Side-chain changes in a nanobody modelled against ribosomal protein bS6

The target is bS6 from Nitrospirota, a protein of the small ribosomal subunit.

Target sequence: MNIYENVVILNASLPDEEINSSVSKITDIIINAGGEVIAAEMWGRRKLSYEIQKQNKGFYAMLIFKAPPPTVKKLEDFYKVLDSVIKYMVIKLDPKQVKHLEKPQTSEAEAAPPQTSETEPAPPQTGEAEPAPMEA

Starting nanobody: EVQLVESGGGLVQPGGSLRLSCTTSTSLFRLLPMGWYRQAPGKQRELVASISIAGSTNYADSMKGRFTISRDNARNTVFLEMNNLTTEDTAVYYCNAEQRRSRRYAEDYWGQGTQVTVSS

Modelled complex:
């Protein structure tokens, strides 16, 4: 079992439902190969640094997953034939990063709240909290 | 957009049990950390329990031992089993899904809530 970081860029012109379906299929490949997803970030629609397939925007998704090594080729073969995928990158994380995932860093493991989650962002009221600063 | 639908609330006597369910139509359910929150009249919304993508659970101190969060990725459903209920547990219970947009920011999605009333 190795740990991988997978960034995939999907066609931003697709409806969200189709984008989500593509990410779900990627997840299925990982799970069917005996892996599991550890973290997921949906970065959303962002400008590409250069035009790819007549697109200047892409939908970025990042998955961190644990899987047997053959999984990467299976994923990359899938990406090569799926029209919704503009670009992809799969990187094996080194042993230091693996150790970090197994054991949270020393100071904030158990005692700290896991995410700065959210004493505020879920106001029972209108939820007119500020838009995400990362929102593009 | 993530849409969440809670069910399973109702009226129960002290010492009783309820099982709350929360479903979503999104195909990304198994990539979402999930949680249950509650809000009693006149109080702020508070965390009850959360469950990570990998299935790790977290509970507010007052809920430990009485409440259990679990998820069924095949059914796109998260559950809250509530046992030994008291009148202090009377509240609207909200399902939460967290969609991370970067390392520092996540969006929260909320259901409409389901009422739990504990009364003798």
């Amino acid at each position: 079992m190795n740990i991988y970081e997978n960034v995939v860029i999907l066609n931003a012109s697709l409806p969200d439902e189709e984008i989500n379906s593509s990410v779900s299929k990627i997840t299925d490949i990982i799970i069917n190969a005996g892996g599991e997803v550890i973290a997921a970030e949906m970065w959303g629609r962002r400008k590409l640094s250069y035009e790819i397939q007549k697109q200047n925007k892409g939908f970025y998704a990042m998955l961190i997953f644990k899987a047997p090594p053959p999984t990467v080729k299976k994923l990359e073969d899938f990406y090569k034939v799926l029209d919704s995928v503009i670009k992809y990158m799969v990187i094996k994380l080194d042993p230091k990063q693996v150790k970090h995932l197994e054991k949270p860093q020393t100071s904030e493991a158990e005692a700290a709240p896991p995410q700065t989650s959210e004493t505020e962002p879920a106001p029972p009221q209108t939820g007119e909290a500020e838009p995400a600063p990362m929102e593009a | 957009e993530v849409q969440l639908v809670e069910s399973g609330g109702g009226l129960v006597q002290p010492g009783g049990s309820l099982r709350l369910s929360c479903t979503t139509s999104t195909s990304l359910f198994r990539l979402l950390p999930m949680g249950w929150y509650r809000q009693a009249p006149g109080k702020q919304r508070e965390l009850v329990a959360s469950i990570s993508i990998a299935g790790s659970t977290n509970y507010a101190d007052s809920m430990k031992g009485r409440f259990t969060i679990s998820r069924d990725n095949a059914r796109n459903t998260v559950f809250l089993e509530m046992n030994n209920l008291t009148t202090e547990d009377t509240a609207v219970y909200y399902c939460n899904a967290e969609q991370r947009r970067s390392r520092r920011y996540a969006e929260d999605y909320w259901g409409q809530g389901t009422q739990v009333t504990v009364s003798s």

The site spans a helix running through target N20 to I31 and the neighbouring strand from E36 to W43, with a tail rich in proline and glutamate nearby. Numbering is sequential along each chain and follows no antibody scheme. All structures and binding effects described here are computed, and would need experiments to confirm them.

At the start, the binder's CDR1 lies along the helix, where its R30 forms a salt bridge with target D28, while its L31 rests on target V37, A40 and L63. Binder I53 in CDR2 and Q99 to R101 in CDR3 meet the strand. Each variant carries one swap and is compared with the reference, the best design so far.

1. R100N is predicted to be far worse. In the reference, binder R100 in CDR3 lies against target E41 and makes a backbone-to-backbone hydrogen bond with target M42. With asparagine, no reliable pose emerges. The shorter, neutral side chain may be a poor partner for the acidic E41, and the starting design remains the reference.

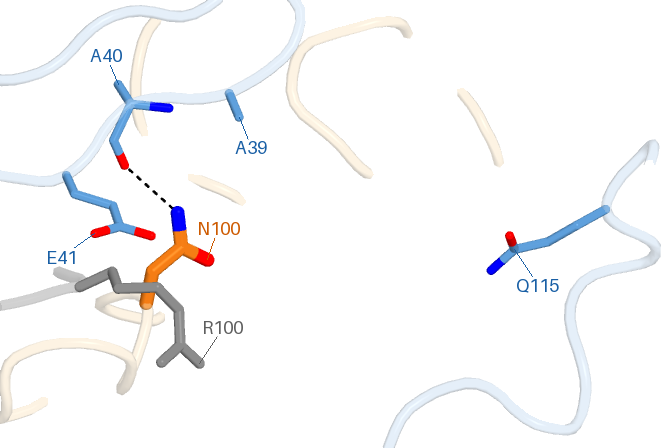
R100N beside target A39, A40, E41 and Q115, with the old side chain in gray, the new one in orange and target residues in blue. In every panel, a dashed line is a polar contact in that particular model; only those that persist from model to model count as bonds in the text.

2. R100F is likely a large setback. Phenylalanine offers bulk in place of the arginine on target E41, but again the complex cannot be modelled with confidence. Since neither a polar amide nor an aromatic ring substitutes, the position probably needs arginine's positive charge, its flexible reach, or both.

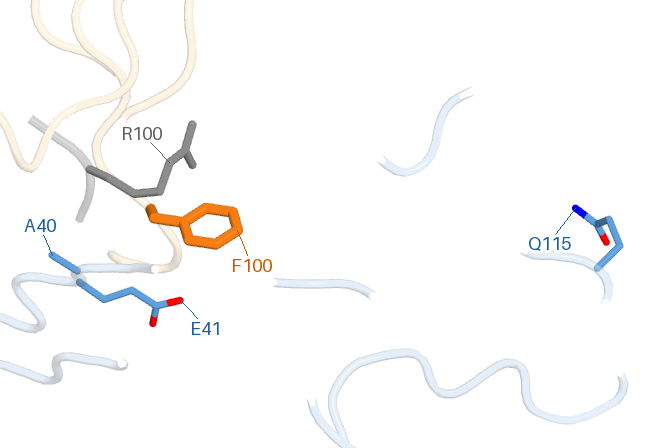
R100F with target A40, E41 and Q115.

3. E98D probably makes a much worse binder. Binder E98 in CDR3 only brushes target Q115, yet shortening it by one methylene leaves no dependable pose. So faint a contact does not explain the result. The glutamate may instead help shape its own loop, and it is retained.

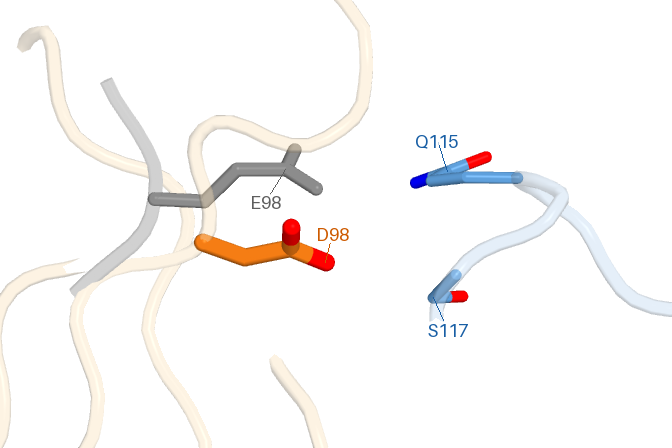
E98D near target Q115 and S117, with the variant laid onto the earlier design's pose.

4. With L28I, the predicted hold on the target is essentially unchanged. The pose shifts, but isoleucine at this CDR1 position sits against target N20 and V23 just as leucine does. This patch of helix appears to accept either branching of a medium aliphatic side chain. The reference keeps leucine.

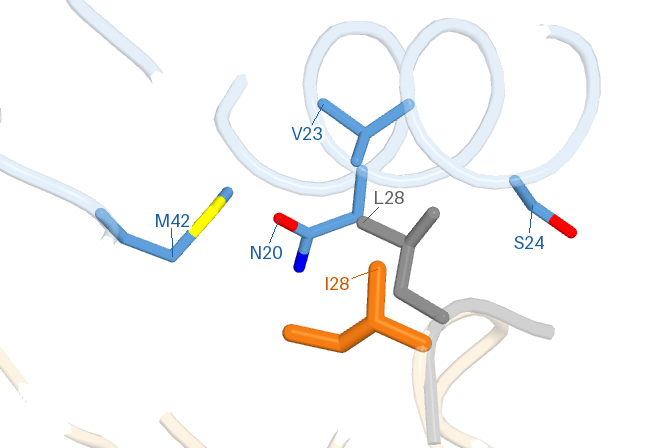
L28I with target N20, V23, S24 and M42.

5. For A54P, the computed result is improved binding. Binder A54 in CDR2 has no consistent contact with the target, whereas proline, in an adjusted pose, rests on target I38. Its ring offers a nonpolar surface to that hydrophobic strand residue and may also stiffen the loop. This variant becomes the reference.

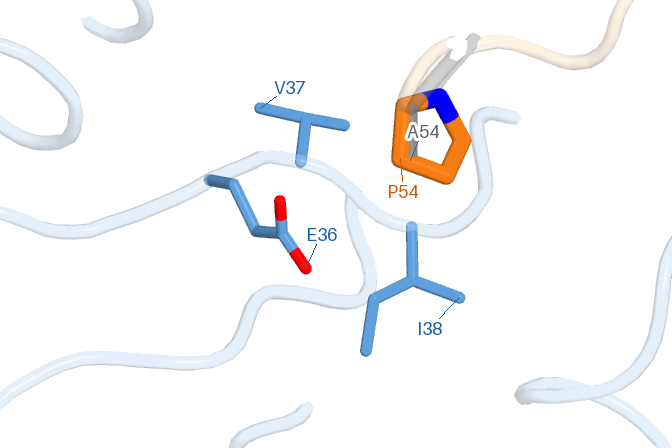
A54P with target E36, V37 and I38, the old binder laid onto the new pose.

6. R103M comes out as a predicted loss. The pose moves, although the hydrogen bond from this CDR3 residue's backbone to target E41 survives. With that bond intact, the likelier cause is the side chain: methionine is long and flexible but brings no positive charge to an acidic neighbourhood. Arginine stays.

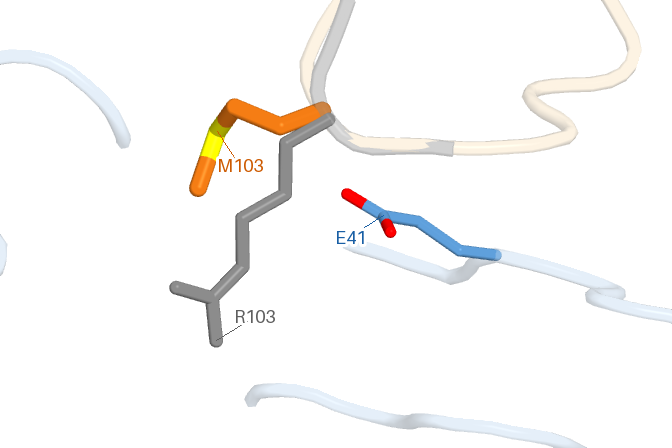
R103M with target E41, the old binder laid onto the new pose.

7. The prediction for S102E is far weaker binding. Binder S102 in CDR3 grazes target E41 and W43, while glutamate lies against target W43 and R46 and forms a salt bridge with the latter. In the shifted pose, binder R101 gains a backbone-to-backbone hydrogen bond with target W43 but loses its bond to the backbone of target M42. The larger residue seems to disturb the loop's fit along the strand at a cost the salt bridge cannot repay, and serine is kept.

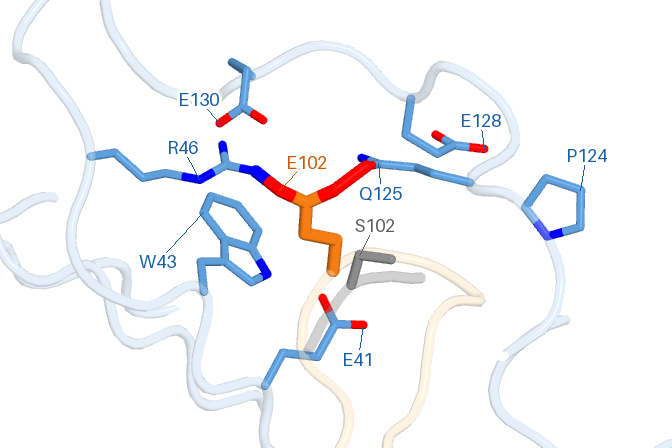
S102E with target residues including E41, W43 and R46.

8. A106P is likely a severe setback. Binder A106 in CDR3 makes no lasting target contact, and with proline there the binder finds no trustworthy pose. The contacts offer no explanation. Proline restricts backbone angles and removes an amide hydrogen, which this part of the loop may not tolerate.

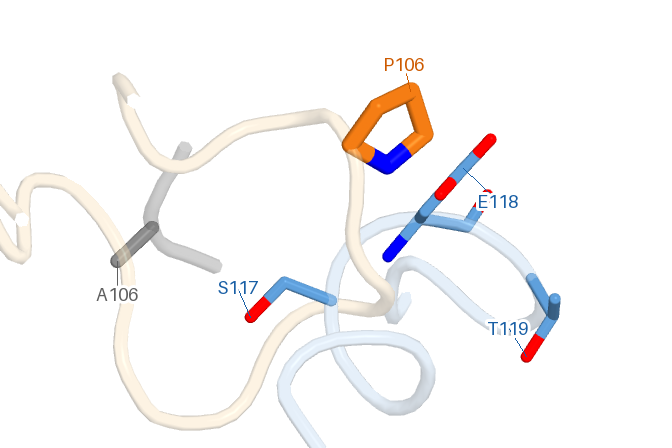
A106P near target S117, E118 and T119, with the variant laid onto the earlier design's pose.

9. D108Y probably gives a better binder. Binder D108 in CDR3 has no stable target contact, but after a shift in pose the tyrosine lies against E110 in the target's tail. The benefit could come from that contact or from removing a negative charge near an acidic segment. The reference now carries A54P+D108Y.

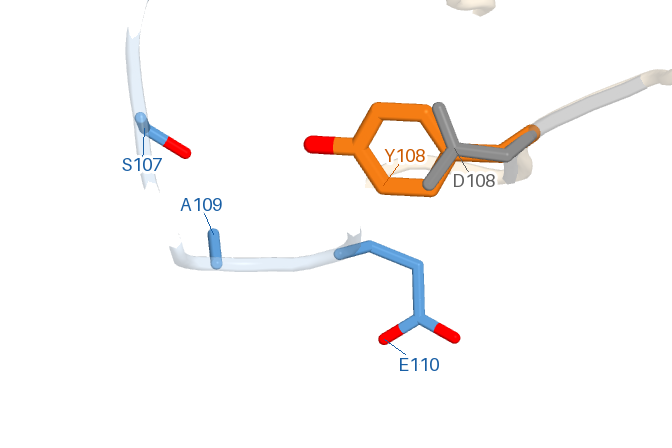
D108Y with target S107, A109 and E110, the old binder laid onto the new pose.

10. With E98Y, the modelled hold on the target loosens. Binder E98 now skims target Q105, and tyrosine does no more than that. The pose moves and binder P54 gains a contact with target E36, so no lost contact accounts for the decline. Together with E98D, this suggests that glutamate serves the loop in a way that neither a shorter acid nor a ring reproduces.

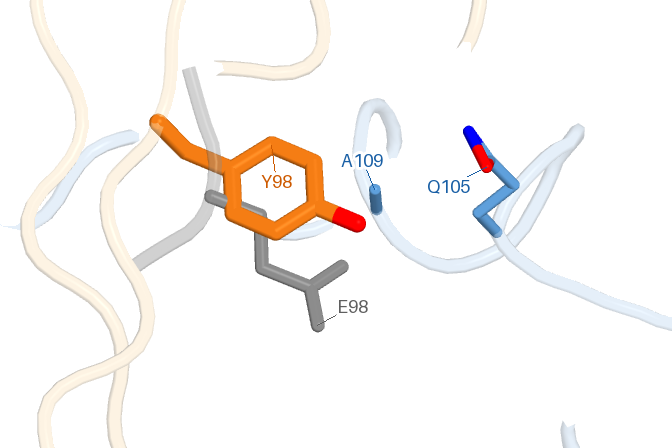
E98Y with target Q105 and A109.

11. For R101Y, the expected result is poorer binding. Binder R101 in CDR3 hydrogen-bonds to the backbone of target M42, whereas tyrosine simply leans on that residue. Binder Q99 also loses its own contact with target M42. The ring thus appears to cost both a hydrogen bond and a neighbour's packing, and arginine is retained.

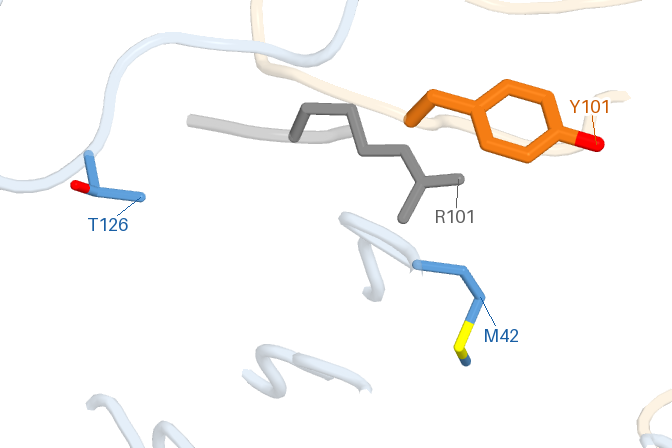
R101Y with target M42 and T126.

12. L28W registers as a computed loss. Binder L28 lies against target N20, V23 and S24 in the current reference. Tryptophan keeps the first two, gives up S24 and reaches target M42 and F59 as the pose shifts. Given that isoleucine is tolerated, the large indole probably displaces CDR1 from its preferred seat on the helix, despite its wider reach.

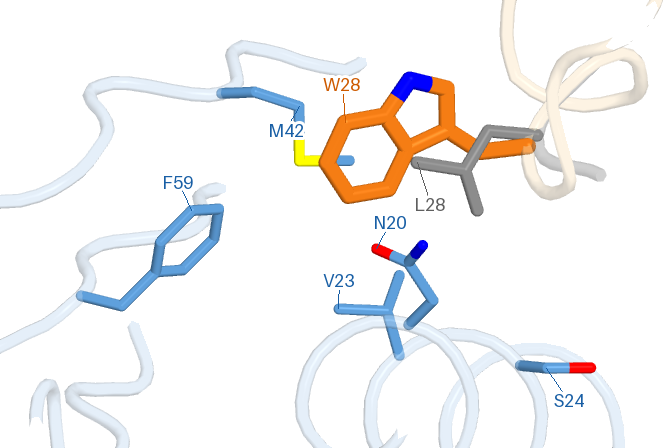
L28W with target N20, V23, S24, M42 and F59.

13. S27I is predicted to be better. Binder S27 in CDR1, whose backbone hydrogen-bonds to target S24 in the starting design, only grazes target N20 and S24 in the current reference. Isoleucine settles against target N20 and S21 in a shifted pose. Although these residues are polar, a larger aliphatic side chain plausibly covers the helix surface more fully. The reference becomes S27I+A54P+D108Y.

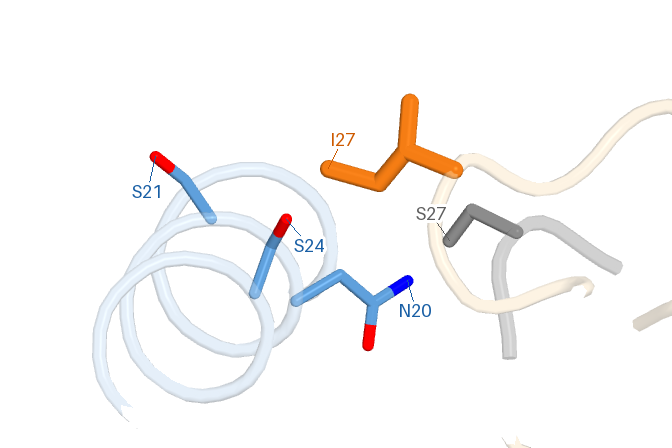
S27I with target N20, S21 and S24.

14. S102Y is likely a major setback. Where binder S102 lightly touches target E41 and W43, tyrosine yields no credible pose. Both an acidic and an aromatic replacement now fare much worse than serine. Both are larger, which suggests that this point in CDR3 has little room to spare.

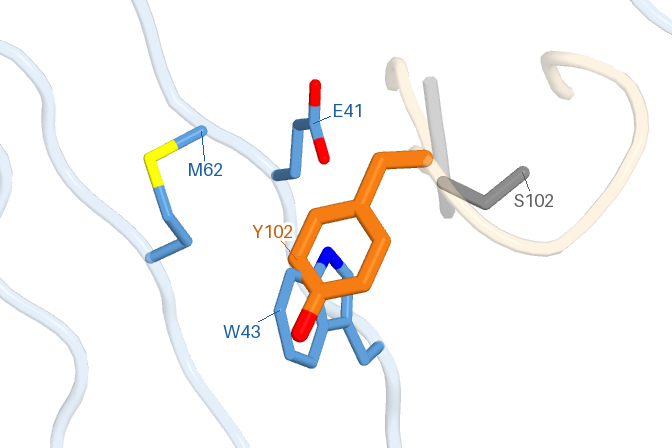
S102Y near target E41, W43 and M62, with the variant laid onto the earlier design's pose.

15. Y108Q is probably a neutral change for binding. In this reference, binder Y108 has only a glancing contact with target E110, and glutamine brushes target Q105 and E110 after the pose moves. The ring therefore seems dispensable, and the earlier gain may owe more to the removal of aspartate. Tyrosine stays in the reference.

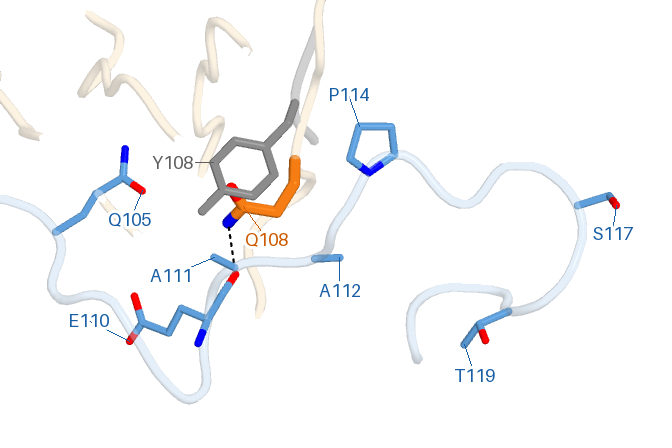
Y108Q with target residues including Q105, E110 and P114.

16. With Y105L, the predicted hold on the target stays about the same. Binder Y105 in CDR3 rests on target P113, P114 and Q115, whereas leucine merely skims target E130. The pose shifts, and binder Y108 comes to lie against target E110. The tail may be flexible enough to trade one contact for another at little cost. The swap is not carried forward.

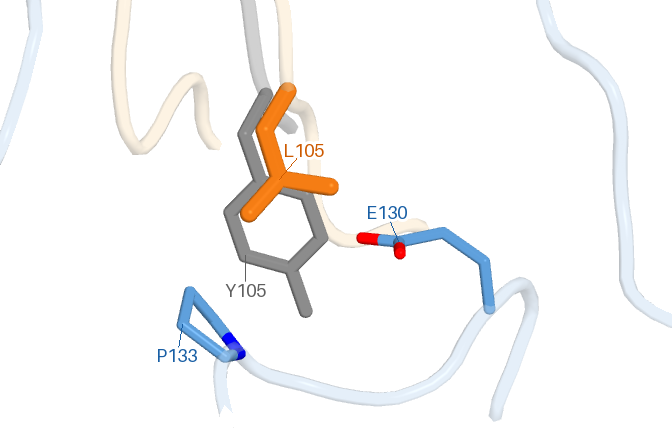
Y105L with target E130 and P133, the old binder laid onto the new pose.

17. For Y109T, binding is computed to be largely unaffected. Neither tyrosine nor threonine at this CDR3 position keeps a regular contact with the target, although the pose shifts. The side chain appears to contribute little to the interface, and the reference stands.

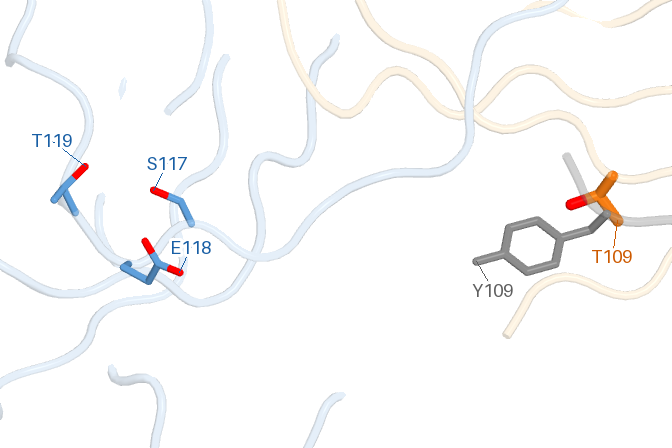
Y109T near target S117, E118 and T119.

The best design overall is S27I+A54P+D108Y, which is predicted to bind far better than the starting nanobody and has a confidently modelled interface.

Final nanobody: EVQLVESGGGLVQPGGSLRLSCTTSTILFRLLPMGWYRQAPGKQRELVASISIPGSTNYADSMKGRFTISRDNARNTVFLEMNNLTTEDTAVYYCNAEQRRSRRYAEYYWGQGTQVTVSS

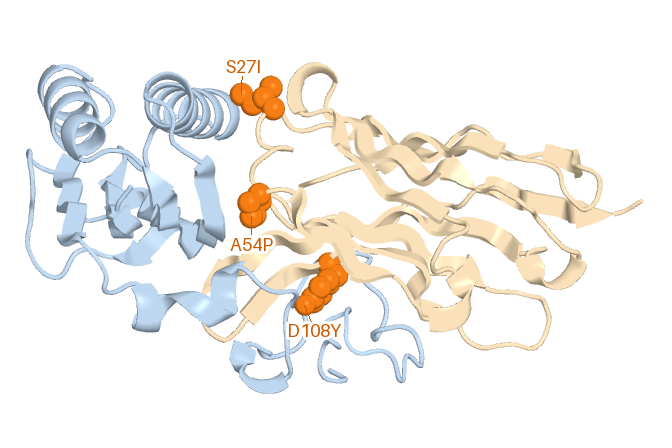
The whole final complex, with the target in pale blue, the binder in pale orange and the side chains that differ from the start as orange spheres.

On the target's helix, the predictions favor medium aliphatic side chains: isoleucine at binder position 27, against target N20 and S21, and leucine or isoleucine at binder position 28, against target N20 and V23. On the strand they favor proline at binder position 54, over target I38. Binder R30, paired with target D28, and binder L31 and I53, on the hydrophobic surface around target V37, also carry the modelled interface, though they are not varied here.

In CDR3, the predictions favor keeping the binder's arginines: R100 on target E41 and M42, R101 bonded to the backbone of target M42, and R103, which forms a salt bridge with target E5 in the final model. Binder position 102 is best left a small serine, and binder position 98 a glutamate. Toward the target's tail the demands appear looser. Binder position 108 does better with a neutral residue than with aspartate, while binder positions 105 and 109 can give up their rings.

The changes to avoid, on these predictions, are loss of those arginines, larger side chains at binder position 102, tryptophan at 28, aspartate or tyrosine at 98 and proline at 106. Added contacts seem to be of little value when they disturb the fit of CDR1 on the helix or of CDR3 along the strand.